Side-chain choices for a minibinder against Hsp31

The surface this binder covers on Hsp31, the molecular chaperone and glyoxalase 3, is made of a helical stretch and the loops beside it. Methionine, leucine, proline and tyrosine side chains give it a nonpolar character, and lysines and other polar groups lie among them. The binder is a helical miniprotein of 63 residues.

Target sequence: MRKLMVINTNTEYYPGTNHKTGLWIGELVHFYDVFNGSDIEVDIYSVDGSDIPIDPLSTSPLMLDALTKSYMEDAHFMAKLKQAPAFTSADISDYDGVYFTGGHGVMFDFPDNMELKQLIARMDKEGKVIASVCHGTAALLNVEDEWLKDRSVAGFSNMEEKLAGKTNLVPFLLETELKKSGAKYEKALLPYTSKVVVDKNVITGQNPQSPKGVGKAVLKYLQQ

Starting binder sequence: LAEFRRVVRSPDGREMFEKQDEVLDALEAADPTIFDGLDIFTREEYYRKMIRLVRAWGELKRR

This is the structural model for those sequences.
């Protein structure tokens, strides 16, 4: 049986503020649902083993789609977010890939995590899937010297960050840092439209509209 | 939706979405509050914000 690890933020507040952030719930749900009824198991992890906080903006009545709502009404699924195990508790050898969800919370607990960098480097060396969406592509920064050089990736754009109004709350602009790392950064012409970039085993999506497309590309990669 | 499509496809709209960073930086320099507001929550709010930005860019260029 093939297995995927999904890694989610534990950051509930922008540091030094009372402003809430967290997981963009649709980025978990739309990816997870792609594998529903498949022979691929998807296991939900967190960075530190605490609760996965949900960004309240991602659950607003205007933002919440029917699929995500149905998963949020599923008590069994939602229980997976309570004290979700730290990814460091997993045996990495059991997994065929990793997917990093987004939401602004990841900007504070993905980029500086050395164990996360070691996980990515190991999975890449073994030809395993490295996937992300939105801000989750921040996990791919600084894995090793020049690791991103000439790799094609997507991630939350500078325009999208300005439109989200979070430029002064995030520690850096993701698009800018991906380009500085030597990546071939790709984005959709219009913000908040689906964009998925596939570069061998590295599969990245730009924004909250992209997680289903990332999931389908991962499924296709694993079925080859 | 019709106004959104027309504005995005206009010369000012195409320039804004092709250049992005340069245009957005110029807009913010001219009006530090231009991006003030809440996150984009609905398709209607998205359309209105995009139209507003394209029009602001056109006005800034013509100063």
């Amino acid at each position: 049986m093939r297995k995927l690890m999904v890694i989610n933020t534990n950051t509930e507040y922008y540091p030094g503020t009372n402003h809430k952030t967290g997981l963009w719930i649709g980025e978990l749900v739309h990816f997870y649902d792609v594998f529903n009824g498949s022979d691929i198991e998807v296991d939900i992890y967190s960075v530190d083993g605490s609760d996965i906080p949900i960004d309240p903006l991602s659950t607003s009545p205007l933002m919440l789609d029917a699929l995500t709502k149905s998963y949020m009404e599923d008590a069994h699924f939602m229980a997976k977010l309570k004290q979700a195990p730290a990814f460091t508790s997993a045996d990495i050898s059991d997994y065929d890939g990793v997917y990093f969800t987004g939401g602004h919370g990841v900007m504070f607990d993905f980029p500086d995590n050395m164990e996360l960098k070691q996980l990515i480097a190991r999975m890449d060396k073994e030809g395993k899937v490295i996937a992300s969406v939105c801000h989750g592509t921040a996990a791919l920064l600084n894995v090793e010297d020049e690791w991103l050089k000439d790799r094609s990736v997507a991630g939350f754009s500078n325009m999208e960050e300005k439109l989200a109004g979070k430029t002064n709350l995030v520690p850096f602009l993701l698009e800018t840092e991906l380009k500085k790392s030597g990546a071939k950064y790709e984005k959709a012409l219009l913000p908040y439209t689906s964009k998925v970039v596939v570069d061998k085993n590295v599969i990245t999506g730009q924004n909250p509209q992209s997680p289903k497309g990332v999931g389908k590309a991962v499924l296709k990669y694993l079925q080859q | 939706l019709a106004e959104f499509r027309r504005v995005v496809r206009s010369p000012d709209g195409r320039e804004m979405f092709e250049k992005q960073d340069e245009v957005l930086d110029a807009l913010e320099a001219a009006d530090p509050t231009i991006f003030d507001g809440l996150d984009i929550f609905t398709r209607e709010e998205y359309y209105r914000k995009m139209i507003r930005l394209v029009r602001a860019w056109g006005e800034l260029k013509r100063r």

Every structure and outcome here reflects how a predictive model sees the interface, and none comes from an experiment. Each candidate adds a mutation to the running best and is compared with it, beginning with the starting binder.

1. Mutating binder glutamine 20 to methionine, in the loop just before helix 3, gives a candidate that ranks far lower. The glutamine lies against target Met159 and Lys187 and forms hydrogen bonds with Lys187 and the backbone of Leu189. Methionine has a similar reach but no amide, so it cannot reproduce that bonding. This may contribute to the drop, although the mutant cannot be placed reliably on the target and offers no new contacts to inspect. Gln20 stays.

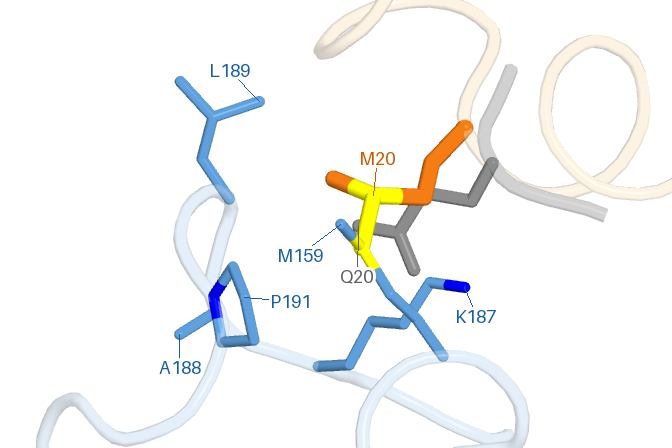
Binder glutamine 20 to methionine, with the old side chain in gray, the new one in orange, and target Met159, Lys187, Leu189 and their neighbours in blue. Here and below, any dashes link polar atoms that lie close in one sampled model; only those that persist from model to model count as bonds in the text.

2. The mutation of binder phenylalanine 35 to aspartate, in the loop after helix 3, underperforms in silico. The ring rests against target Lys162, and with aspartate the prediction settles on no dependable arrangement. An acid beside a lysine can look attractive, but most of a lysine side chain is hydrocarbon. The likely reading is that this spot suits a broad nonpolar surface better than a short, charged group, and Phe35 is kept.

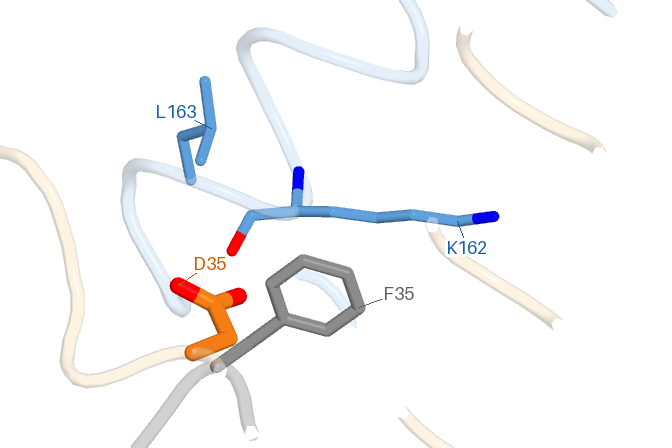
Binder phenylalanine 35 to aspartate, beside target Lys162 and Leu163.

3. When helix 4 of the binder takes the mutation methionine 50 to aspartate, the modelled interface deteriorates sharply. Methionine sits against target Leu163 and Pro191, both nonpolar. The mutant's position on the target is too uncertain to describe. A carboxylate here would presumably have to shed water without finding a charged or polar side chain to compensate, and it is also too short to fill the same space. The starting binder remains the running best.

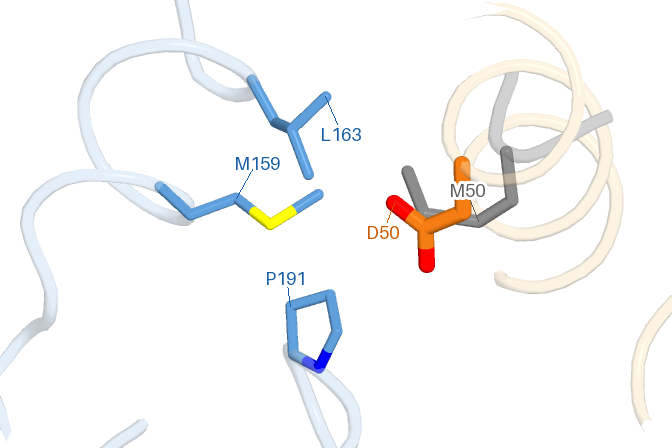
Binder methionine 50 to aspartate, with target Met159, Leu163 and Pro191.

4. Changing binder leucine 24 to methionine, in helix 3, ranks higher. Both side chains touch target Met159 and Lys162, so the partners are unchanged. Methionine is longer, unbranched and more flexible, which may let it fit more closely against these long target side chains. Nearby, binder Asp21 gains a salt bridge to target Lys179, so the benefit need not be entirely local. This candidate becomes the running best.

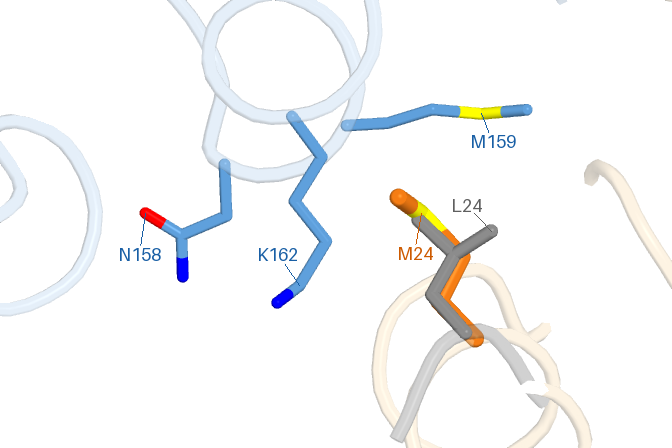
Binder leucine 24 to methionine, near target Asn158, Met159 and Lys162.

5. With the mutation of binder lysine 49 to threonine, in helix 4, the modelled interface improves. The lysine leans on target Leu163, whereas the threonine makes no lasting contact with the target. Elsewhere, binder Phe4 meets target Leu190, and binder Asp21 trades its salt bridge to target Lys179 for packing and a hydrogen bond with target Asn158. Removing a long, charged side chain from beside a nonpolar patch may let the binder seat itself differently. Thr49 is carried forward with Met24.

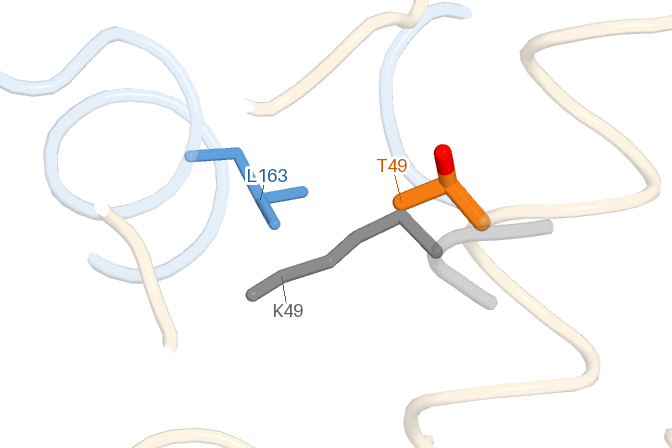
Binder lysine 49 to threonine, shown with target Leu163.

6. The candidate carrying binder glutamate 45 to glycine, also in helix 4, outperforms the running best in silico. Neither residue keeps up any contact with the target. Binder Phe41 now reaches target Trp24, while binder Phe4 and Val8 come away from target Leu190. These mixed shifts do not clearly explain the gain, and glycine usually costs a helix some stability, so the result makes a poor general rule. The running best now holds Met24, Gly45 and Thr49.

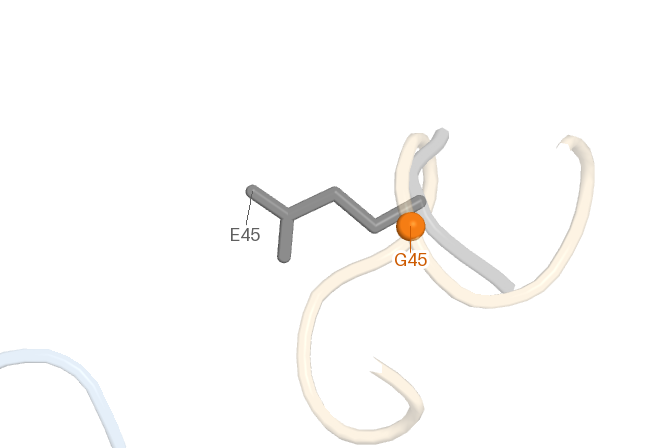
Binder glutamate 45 to glycine, with no target residue near enough to be drawn.

7. Switching the binder's loop residue glutamine 20 to histidine ranks far lower. Histidine keeps the packing against target Met159 and Lys187, along with the hydrogen bonds to Lys187 and the Leu189 backbone. Binder Val8 even regains target Leu190, and binder Met24 reaches target Leu163. The contacts therefore do not account for the loss. A rigid ring may make the same bonds with poorer geometry than a flexible amide, but that is conjecture. The mutation is dropped.

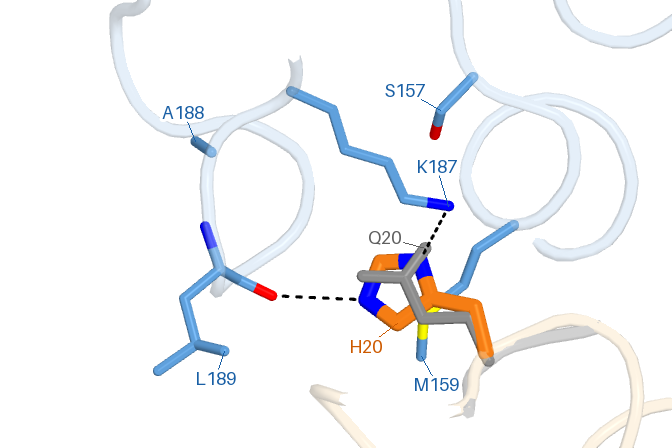
Binder glutamine 20 to histidine, among target Ser157, Met159, Lys187 and Leu189.

8. In helix 3, the mutation of binder aspartate 21 to leucine underperforms by a wide margin in silico. Aspartate touches target Asn158 and hydrogen-bonds to it, although it sits close to the like charge of target Glu175. Leucine removes that repulsion and lies against target Asn158 and Lys162, but its side chain cannot form the hydrogen bond. Farther away, binder Phe41, Tyr46 and Met50 lose target Trp24, Tyr192 and Leu163, respectively. This suggests that a bulky nonpolar group here disturbs the seating of the whole binder, and Asp21 is retained.

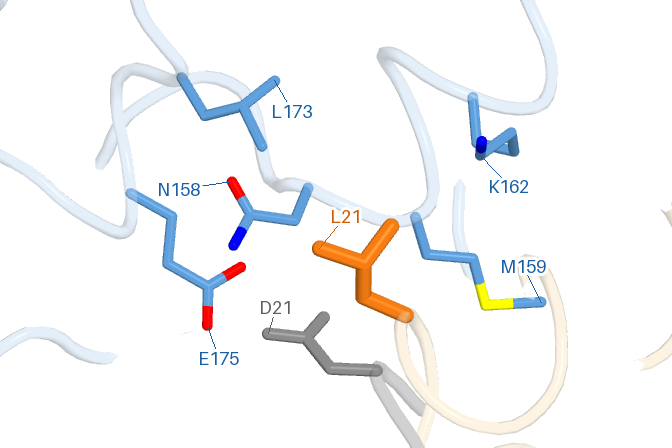
Binder aspartate 21 to leucine, with target Asn158, Met159, Lys162 and Glu175.

9. At the same position, binder aspartate 21 to serine ranks lower than the running best. Serine only grazes target Asn158 and Met159, the hydrogen bond to Asn158 is gone, and binder Phe41 again leaves target Trp24. A small polar residue appears less disruptive than leucine, yet it is probably too short to stand in for aspartate. With either replacement, relief from the charge of target Glu175 seems not to repay what is lost. The running best is unchanged.

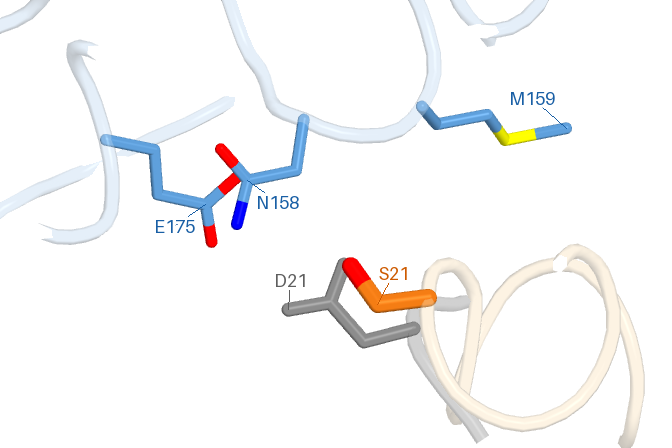
Binder aspartate 21 to serine, beside target Asn158, Met159 and Glu175.

10. On mutation of binder tyrosine 46 to phenylalanine, in helix 4, the modelled interface deteriorates. Tyrosine lays its ring against target Pro191 and Tyr192 and donates a hydrogen bond to the Pro191 backbone. Phenylalanine retains only the contact with Tyr192, and binder Asp21 also stops packing against target Asn158. Since the residues differ only by a hydroxyl, that group probably both supplies the bond and holds the ring against the proline. Tyr46 stays.

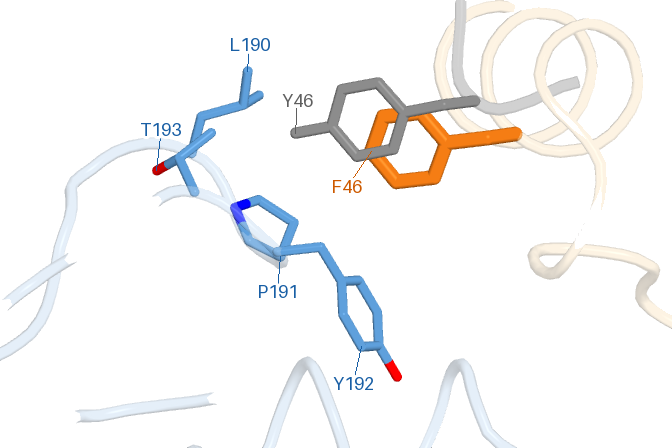
Binder tyrosine 46 to phenylalanine, alongside target Leu190, Pro191, Tyr192 and Thr193.

11. The loop mutation of binder glutamine 20 to valine underperforms in silico. Valine still touches target Met159 but loses all contact with target Lys187 and the hydrogen bond to the Leu189 backbone. Next door, binder Asp21 leaves target Asn158 for salt bridges with target Lys179 and Lys187. Valine costs less than histidine, which keeps the hydrogen bonds, so those bonds alone cannot explain this position. Taken with methionine, the results suggest that glutamine's shape and polarity matter together, and it is kept.

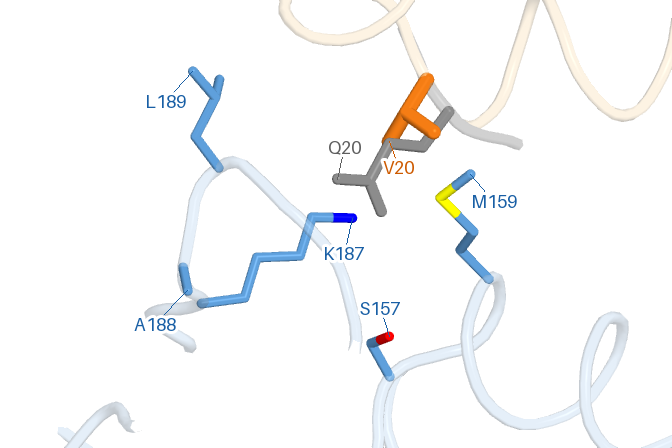
Binder glutamine 20 to valine, near target Met159, Lys187, Ala188 and Leu189.

12. Changing binder alanine 2 to glutamate, in helix 1, leaves the ranking about level. Neither side chain engages the target in a sustained way, and no contacts shift elsewhere. The added charge presumably faces solvent, where it is easily accommodated. With no advantage shown, the running best keeps Ala2.

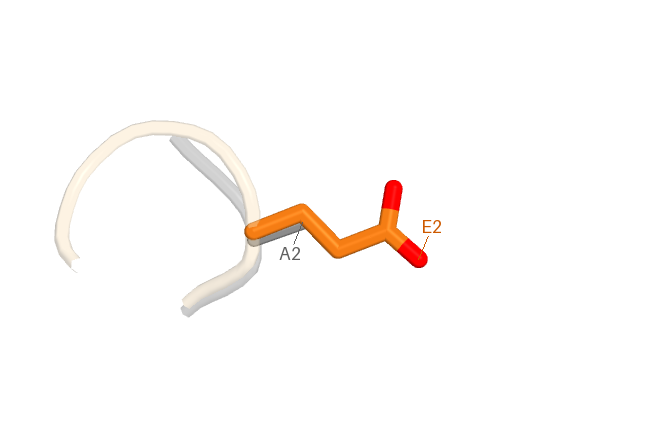
Binder alanine 2 to glutamate, with no target residue within drawing distance.

13. A candidate with binder glutamate 28 to tryptophan, in helix 3, ranks lower. Glutamate forms a salt bridge with target Lys162, while tryptophan, for all its size, finds no stable contact. Binder Met50 also loses target Leu163, and new salt bridges from binder Asp21 to target Lys179 and Lys187 do not rescue the candidate. Position 28 seems placed to meet the charged tip of Lys162, a job suited to an acid. Glu28 remains.

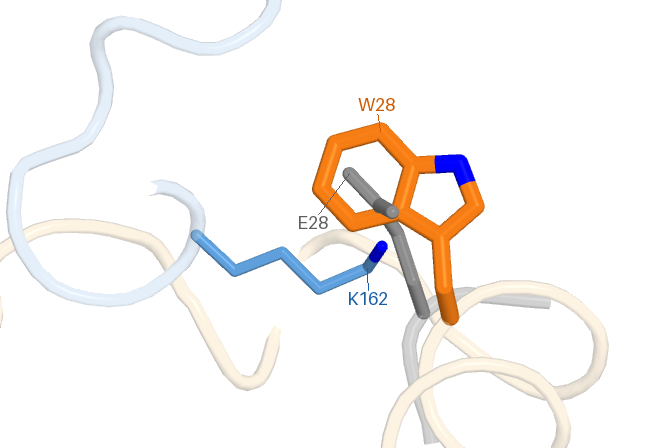
Binder glutamate 28 to tryptophan, shown with target Lys162.

14. With binder phenylalanine 41 to methionine, in the loop before helix 4, the candidate performs much like the running best in silico. The ring contacts target Trp24, Met63 and Tyr192. Methionine keeps Met63 and exchanges the aromatic partners for target Leu57. This part of the surface apparently offers alternative resting places for a large nonpolar side chain. The mutation is not carried forward.

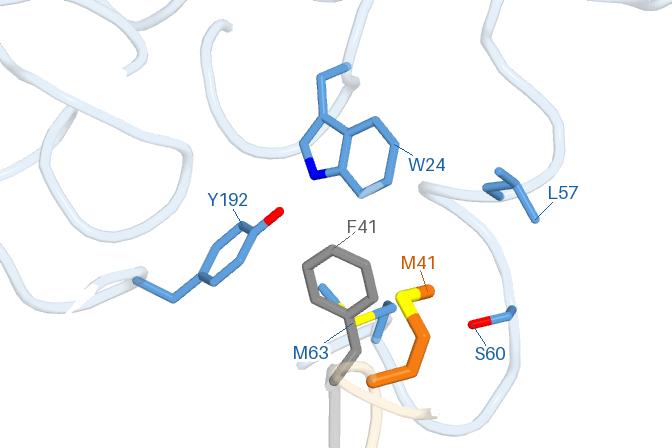
Binder phenylalanine 41 to methionine, among target Trp24, Leu57, Met63 and Tyr192.

15. In the same loop, mutating binder leucine 38 to tyrosine makes the modelled interface deteriorate. Leucine nestles against target Leu163, which the tyrosine merely brushes. Binder Asp21 also gives up its hydrogen bond and packing with target Asn158 and pairs instead with target Lys179 and Lys187. The longer, flatter ring probably fits this spot less well than a compact aliphatic group, so Leu38 is kept.

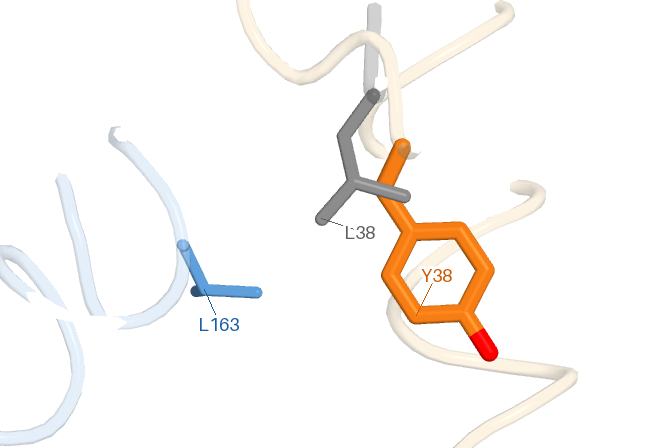
Binder leucine 38 to tyrosine, beside target Leu163.

The best design overall is candidate 6, which combines leucine 24 to methionine, glutamate 45 to glycine and lysine 49 to threonine. It ranks far higher than the starting binder, and its interface is predicted with confidence.

Final binder sequence: LAEFRRVVRSPDGREMFEKQDEVMDALEAADPTIFDGLDIFTREGYYRTMIRLVRAWGELKRR

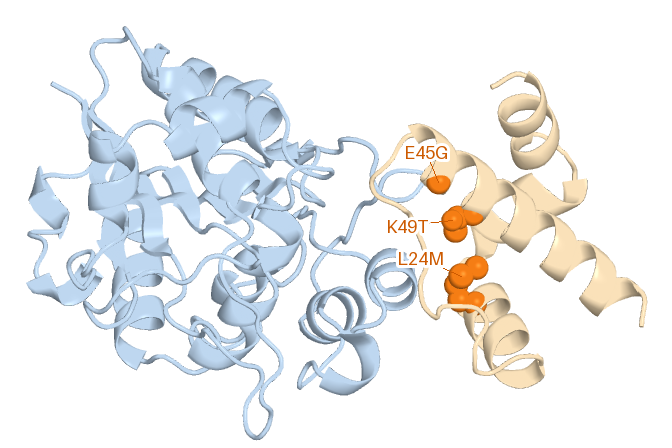
The whole final complex, with Hsp31 in pale blue, the binder in pale orange and the side chains that differ from the start as orange spheres.

Against this face of Hsp31, the predictions favor nonpolar cover over target Met159, Leu163 and the loop from Leu189 to Tyr192. Binder Phe17 and Ile40 supply part of it, though neither is varied here. Methionine is preferred to leucine at binder position 24 and strongly to aspartate at 50, and leucine is preferred to tyrosine at 38. Position 41 accepts either phenylalanine or methionine. Target Lys162 appears best served by nonpolar packing from binder Met24 and Phe35, together with an acid at binder position 28.

The favored polar residues are specific: glutamine at binder position 20 for target Lys187 and the Leu189 backbone, aspartate at 21 for target Asn158, and tyrosine at 46 for the backbone of target Pro191. Glycine at binder position 45 and threonine at 49 rank above the longer, charged originals without steadily touching the target, for reasons that remain uncertain.

The predictions disfavor aspartate at the binder's nonpolar positions 35 and 50, bulky aromatics at 28 and 38, and every replacement tried at 20, 21 and 46. Extra contacts alone are a poor guide to predicted binding, since several candidates gain salt bridges or packing and still rank lower.